Editing a nanobody against TssJ

TssJ is a lipoprotein of the bacterial type VI secretion system, and the version studied here came from a Rhodocyclaceae bacterium.

Target sequence: MSAFIPSRRNTLSALLCAAVLAVTGCSSTPDPTVVAATIQAEENLNPDATGRPSPLVIRVYELKALSSFKDADFFSLWDSDQQTLGADLVSREEMVLRPGDTNSVQRITKSDTRFIGVVAAYRDLERAVWRASMPVTPEKTTAMNVKLDDRSVTITGGVQ

Starting nanobody: QLQLVESGGGLVQAGGSLRLSCTASGSYYRIGWFRQGPGKEREFVAYINVDSGSTYYADSVKGRFTISRDNAKNTLYLQMNSLKSEDTAVYYCAAVPLDSAGLERVWGKGTRVTVSS

Modelled complex:
Amino acid sequence: MSAFIPSRRNTLSALLCAAVLAVTGCSSTPDPTVVAATIQAEENLNPDATGRPSPLVIRVYELKALSSFKDADFFSLWDSDQQTLGADLVSREEMVLRPGDTNSVQRITKSDTRFIGVVAAYRDLERAVWRASMPVTPEKTTAMNVKLDDRSVTITGGVQ
Amino acid sequence: QLQLVESGGGLVQAGGSLRLSCTASGSYYRIGWFRQGPGKEREFVAYINVDSGSTYYADSVKGRFTISRDNAKNTLYLQMNSLKSEDTAVYYCAAVPLDSAGLERVWGKGTRVTVSS
């Protein structure tokens, strides 16, 4: 819709209309990058020394790259994530899971997000697989299943 | 309500040793030491998982520091040997309460360690 051009319309109108149409015609909105996650905590989640299941805190990170996330030790990542992840960190979210919880979450990520990383603060850190990650495809929906069992977090899934 | 009191800080010469103590008034499943040097962010030093007895150390202190716990006294220790000027910091005890769902920690007030050359 070219609202028009005002009073100097013969030559100026043609140039302005072409410029306006070119700007509006060249602009495009990229499709959003979406993560659709199902987060499943098993009934035997995060057991104490007597084998009783217990709640578990997790953090979900949006990341540009994985190297800092994969190389960090647990406490560097958990206690100093901004410093440890540096420019790789896009955002984070924290949640508490109870044994048997299932949550479904859908998020539009930031445009520069390339990975989702999950960190789980298991009681038995020495034996736990407390970290998992998965790539995110820009401008697509990535479906993820995040499973937390007694001592392990895993992520499966892919582009829909 | 879990409370933590540190003690044992002081002035020590480089190469020397010092032992920090942290007495807890309650139950926790993870307890450890953190430190904050002048003009620096707080950093992890060492912890114990009460359930397993497992210990973990920051790379900067491995081989020099030993964390231990006296269960009967509900007291955590940090034995610091071969101290360096870089170890100068306020040392904090921190514990995750037994009923905590996460890593929400209770912190002590801290004890100052100064290592002089």

Residues are numbered sequentially along each chain, without an antibody scheme. The site on the target combined a hydrophobic patch (P55, V57, F74, F75, W78, A121 and L125) with the charged residues D79, R123 and E126. All structures and effects on binding were computed, and none was measured. Each candidate was made by editing the best nanobody so far, called the baseline.

The first candidate was Y29L+L98F. Y29, in the binding loop CDR1, lay against target R123, which L98 in CDR3 only grazed. Binding was expected to decrease relative to the baseline. The variant had no reliable pose, so its contacts could not explain the loss.

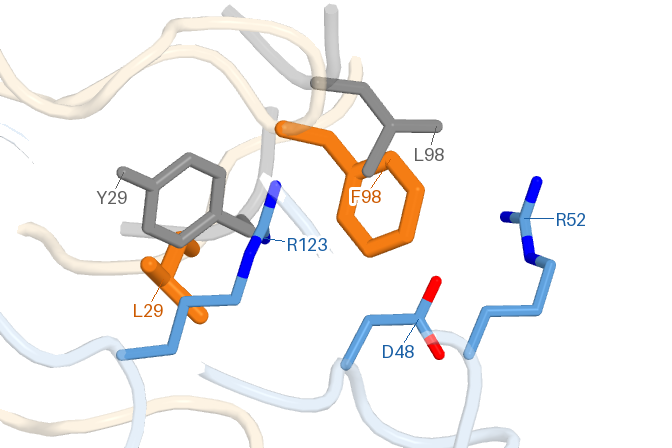
Y29L+L98F near target D48, R52 and R123, with old side chains in gray, new ones in orange and target residues in blue. Each close-up shows one of several predicted models, with close polar atoms joined by dashes; only those that persist from model to model count as bonds in the text.

Next came D51S+L98G. D51 in CDR2 touched target A49 and formed a salt bridge with target R123, the residue that L98 brushed. The variant was predicted to bind worse. No dependable pose emerged, though losing a charge pair or loosening CDR3 with glycine could have been responsible.

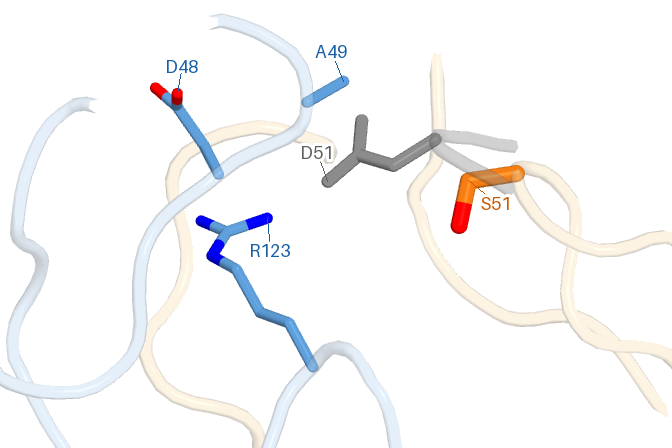
D51S beside target D48, A49 and R123.

In R30L+G102T, the original CDR1 arginine hydrogen-bonded to the backbone of target Y122 and leaned on target L125, while the CDR3 glycine just reached target V57. The predicted effect was to reduce binding. The pose was again uncertain. Leucine cannot make a side-chain hydrogen bond, and threonine needs more room than glycine, so either edit might have hurt.

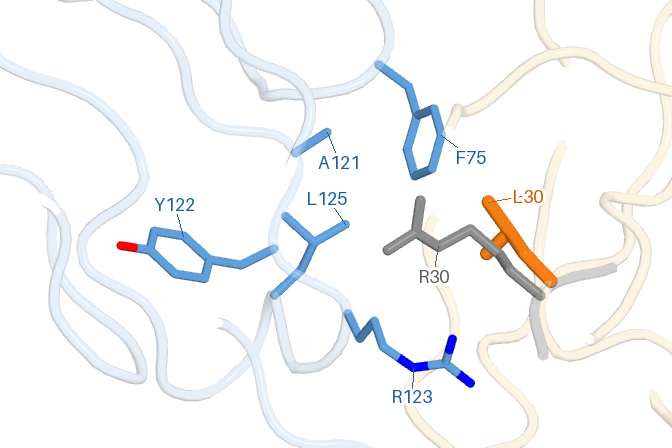
R30L among target F75, A121, Y122, R123 and L125.

R30Y+A101I replaced the same arginine along with A101 in CDR3, which rested on target P55. In the prediction, the pair greatly stabilized the complex, and it became the baseline. Y30 kept the contact with target L125 and hydrogen-bonded to the backbone of target R123 and L125, while I101 lightly touched target P55, V57 and V96. Binder L98 gained a backbone hydrogen bond to target R123, and binder N49 lost its bond there. Tyrosine plausibly suited the spot by offering both a ring for packing and a hydroxyl for the backbone, but its share could not be separated from isoleucine's.

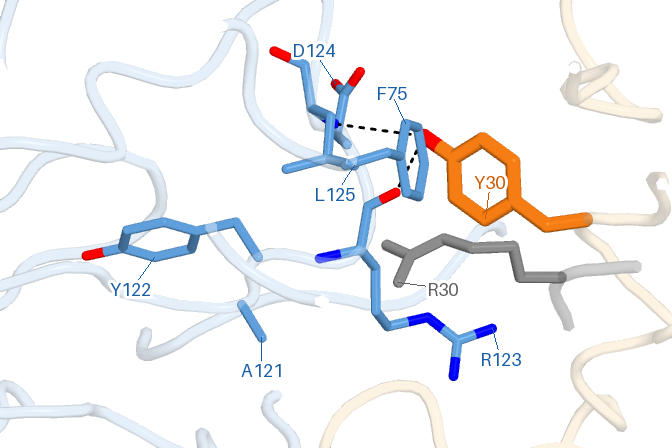
R30Y with target F75 and the stretch from A121 to L125.

L98D+I101P edited CDR3, where the backbone of L98 bonded to target R123 and I101 skimmed target P55, V57 and V96. Against the baseline, this was predicted to make a poorer binder. D98 kept the backbone bond and added a salt bridge to target R123, and P101 settled on target P55. These contacts did not explain the decline, although proline may have constrained the loop unfavorably.

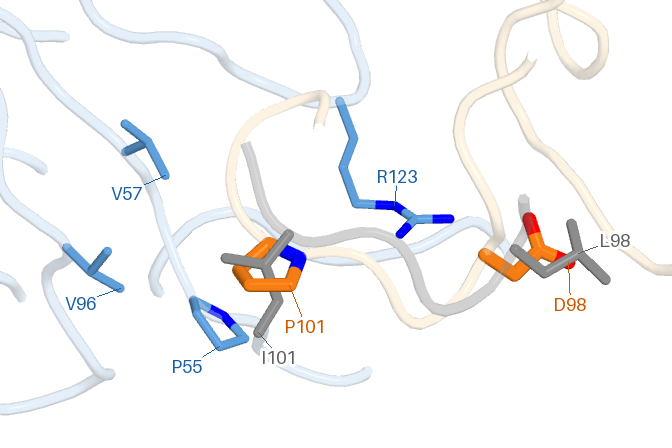
L98D+I101P with target P55, V57, V96 and R123.

Y29D+S52K changed the tyrosine lying against target R123 and a CDR2 serine hydrogen-bonded to target E126. With these edits, the nanobody was expected to bind less tightly. Each new residue formed a salt bridge with its predecessor's partner, and binder P97 and S100 gained hydrogen bonds to target R123. However, K52 also sat near target R127. That repulsion, or the loss of aromatic packing, may have outweighed the gains.

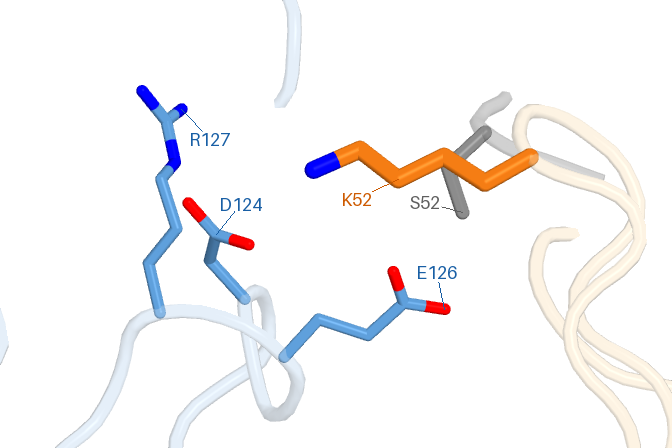
S52K near target D124, E126 and R127.

Y30N+Y47V exchanged two tyrosines: Y30, which engaged the target backbone and L125, and Y47 at the edge of CDR2, which met target F75. Binding was expected to fall sharply relative to the baseline. V47 still met target F75, but N30 only grazed it and made neither of the old hydrogen bonds. Binder L98 also lost its bond to target R123. The smaller side chains probably left this region underfilled.

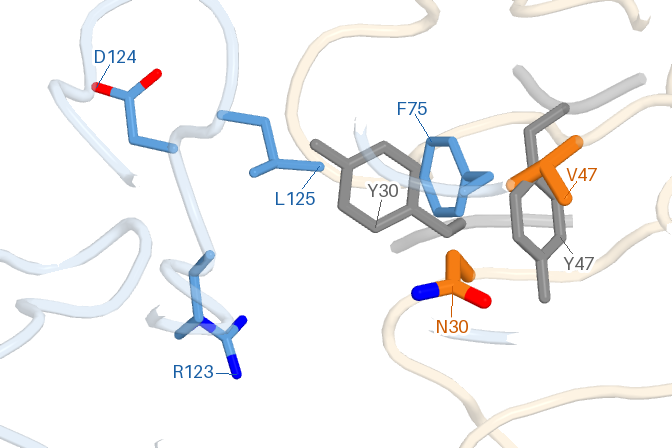
Y30N+Y47V with target F75, R123, D124 and L125.

S52D+S54R replaced two CDR2 serines that both hydrogen-bonded to target E126. This variant bound worse in the prediction. R54 formed a salt bridge with that glutamate, but D52 placed a negative charge beside it. Small neutral hydrogen-bond donors may have suited this spot better than the charged pair.

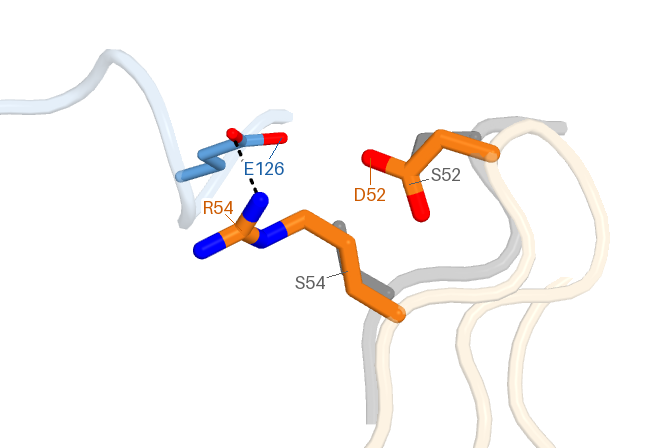
S52D+S54R around target E126.

G102L+R105N altered CDR3, where G102 lay lightly against target V57, W78 and A121, and R105 formed a salt bridge with target D79. The computed effect was a large reduction in binding. No pose could be trusted, but leucine may have crowded the loop, and neutral asparagine could not preserve the charge pair.

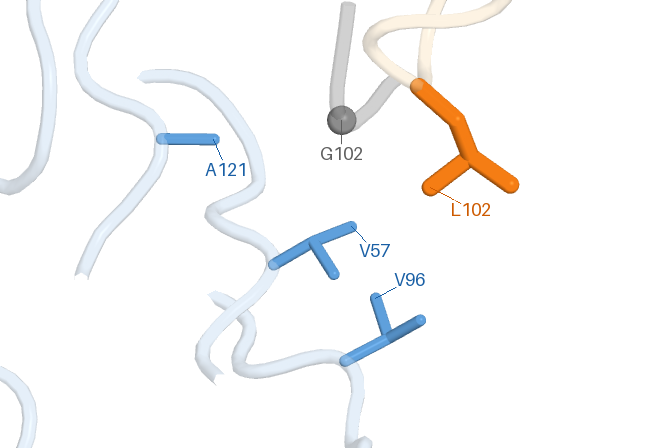
G102L laid onto the baseline's pose, near target V57, V96 and A121.

L103F+R105K also lay in CDR3. L103 nestled against target F74 and A121, while R105 paired with target D79. The edits were predicted to stabilize the complex, and they joined R30Y+A101I in the baseline. K105 kept the salt bridge, and F103 reached target F75 and L125 as well as F74 and A121. Binder S100 gained a backbone bond to target R123, although Y29 lost its packing there and Y30 lost its bonds to the target backbone. Broader coverage of the hydrophobic patch was a likely reason, but neither edit was tested alone.

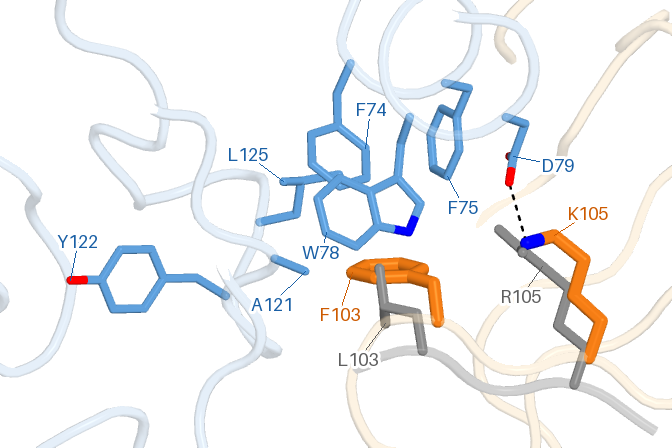
L103F+R105K with target F74, F75, W78, D79, A121 and L125.

S54H+F103I changed that phenylalanine together with S54, which now only brushed target E126. Against the baseline, it was predicted to be a far poorer binder. H54 hydrogen-bonded to target E126, while I103 picked up target W78 but lost L125. Binder I101 slipped off target P55, and the backbone bonds from binder F44 and G102 to target S80 and W78 disappeared. Isoleucine, which branches close to the backbone, may have seated the loop differently.

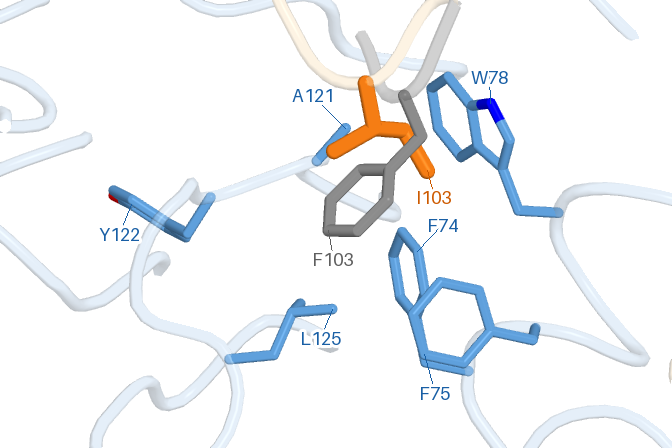
F103I among target F74, F75, W78, A121 and L125.

In I101R+K105R, the outgoing isoleucine rested on target P55 and the lysine paired with target D79. The nanobody was expected to bind much less tightly. R105 kept the salt bridge, but R101 came close to target R98, and binder E43 and F44 lost their hydrogen bonds to target Q83 and S80. Since arginine at 105 had served in earlier baselines, repulsion at 101 seemed the likelier cause.

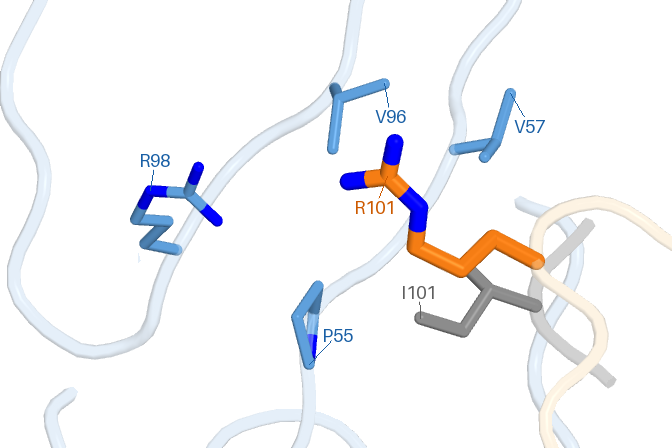
I101R near target P55, V57, V96 and R98.

Y47H+G102L replaced the tyrosine on target F75 and the glycine whose backbone now bonded to target W78. Binding was expected to drop steeply from the baseline. H47 stayed on target F75, while L102 traded the backbone bond for packing against target V57 and V96. The bonds to target S80 and Q83 also vanished. Bulk at 102 may have prevented a close approach, though the histidine could have contributed.

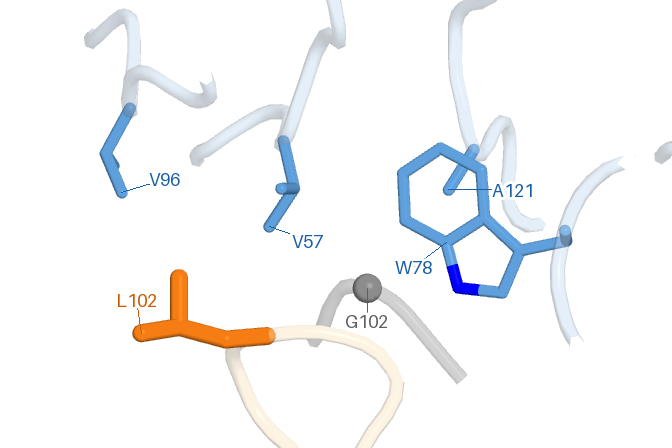
G102L with target V57, W78, V96 and A121.

I101W+K105N revisited the residues contacting target P55 and D79. The variant was modelled to bind worse. W101 still lay on target P55, but N105 found no lasting partner, and the bonds to target S80 and Q83 were lost. The missing salt bridge was a plausible cause, with tryptophan's size another possibility.

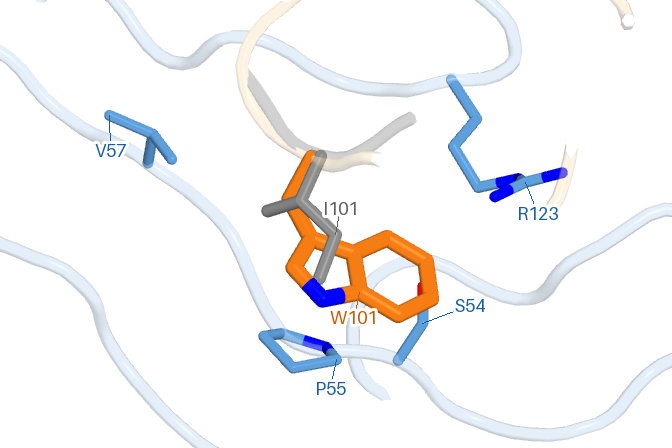
I101W near target S54, P55, V57 and R123.

S100Q+F103I changed the CDR3 serine whose backbone bonded to target R123, along with the phenylalanine in the hydrophobic patch. The computed outcome was a strongly destabilized complex. The pose shifted, Q100 scarcely reached target R123, and I103 touched target F74, W78 and A121 without F75 or L125. This again suggested that isoleucine fitted poorly, although glutamine may have shared the blame.

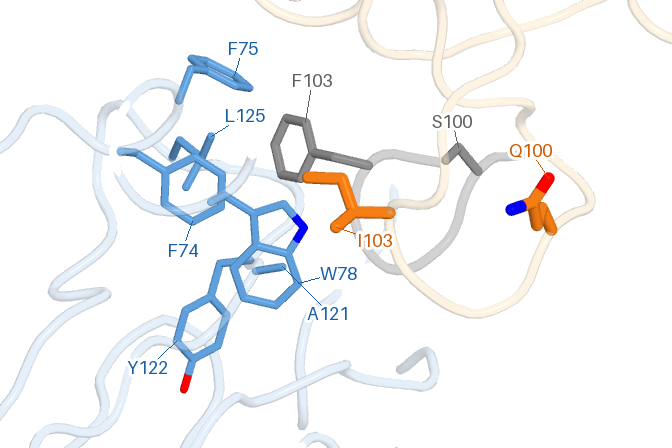
S100Q+F103I with target F74, F75, W78, A121 and L125.

S54H+F103M replaced the serine grazing target E126 and the ring spanning target F74, F75, A121 and L125. The nanobody was expected to bind about as tightly, and the baseline was kept. H54 lay against target E126, M103 contacted target F74 and L125, and binder Y30 regained its bonds to the target backbone. This candidate differed from S54H+F103I only at 103, so the predictions clearly preferred methionine to isoleucine there, perhaps because its longer, flexible chain could reach target L125.

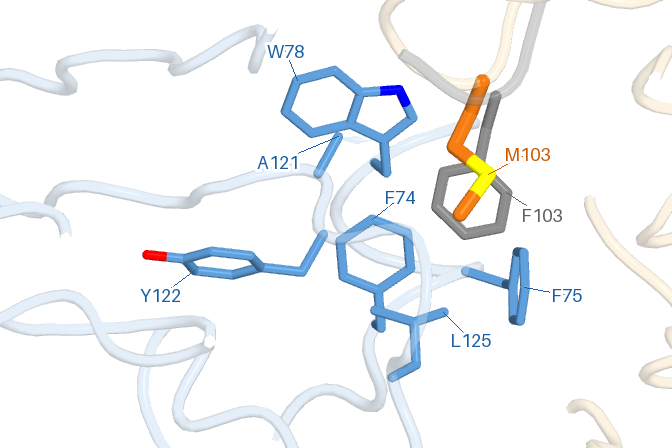
F103M among target F74, F75, W78, A121 and L125.

The best design overall carried R30Y+A101I+L103F+R105K. It was predicted to bind far better than the starting nanobody, with moderate confidence in the modelled interface.

Final nanobody: QLQLVESGGGLVQAGGSLRLSCTASGSYYYIGWFRQGPGKEREFVAYINVDSGSTYYADSVKGRFTISRDNAKNTLYLQMNSLKSEDTAVYYCAAVPLDSIGFEKVWGKGTRVTVSS

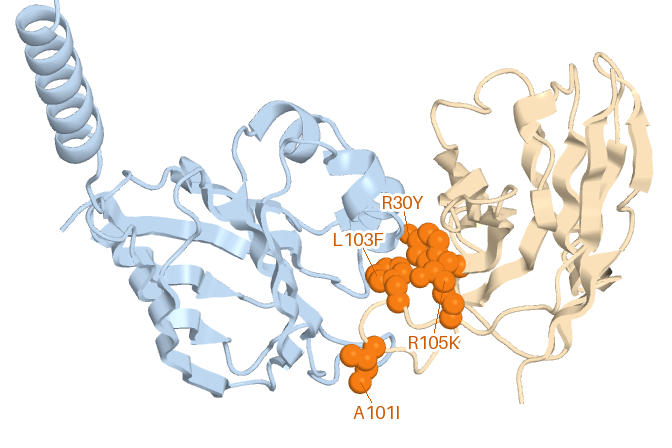
The final complex, with the target in pale blue, the nanobody in pale orange and side chains that differ from the start as orange spheres.

Against this target, the predictions favored a hydrophobic center with polar contacts around it. Binder position 103 did best with phenylalanine or methionine, both of which reached target F74 and L125. Binder Y30, F44, Y47 and Y56 gathered around target F75, and a medium-sized hydrophobic residue at 101 suited target P55. Around this center, the favored design kept a positive charge at 105 for target D79, neutral hydrogen-bonding groups at 49, 52 and 56 for target E126, and glycine at 102, whose backbone bonded to target W78. It also had CDR3 backbone bonds to target R123 and framework bonds to target S80 and Q83.

The predictions disfavored candidates with isoleucine at 103, a side chain at 102, leucine or asparagine at 30, asparagine at 105, or a like charge beside target R98, E126 or R127. Because the edits came in pairs, most of these preferences remained inferences. New salt bridges at 29, 52, 54 or 98 never came with better predicted binding, whereas both improvements included a new aromatic side chain at the hydrophobic patch.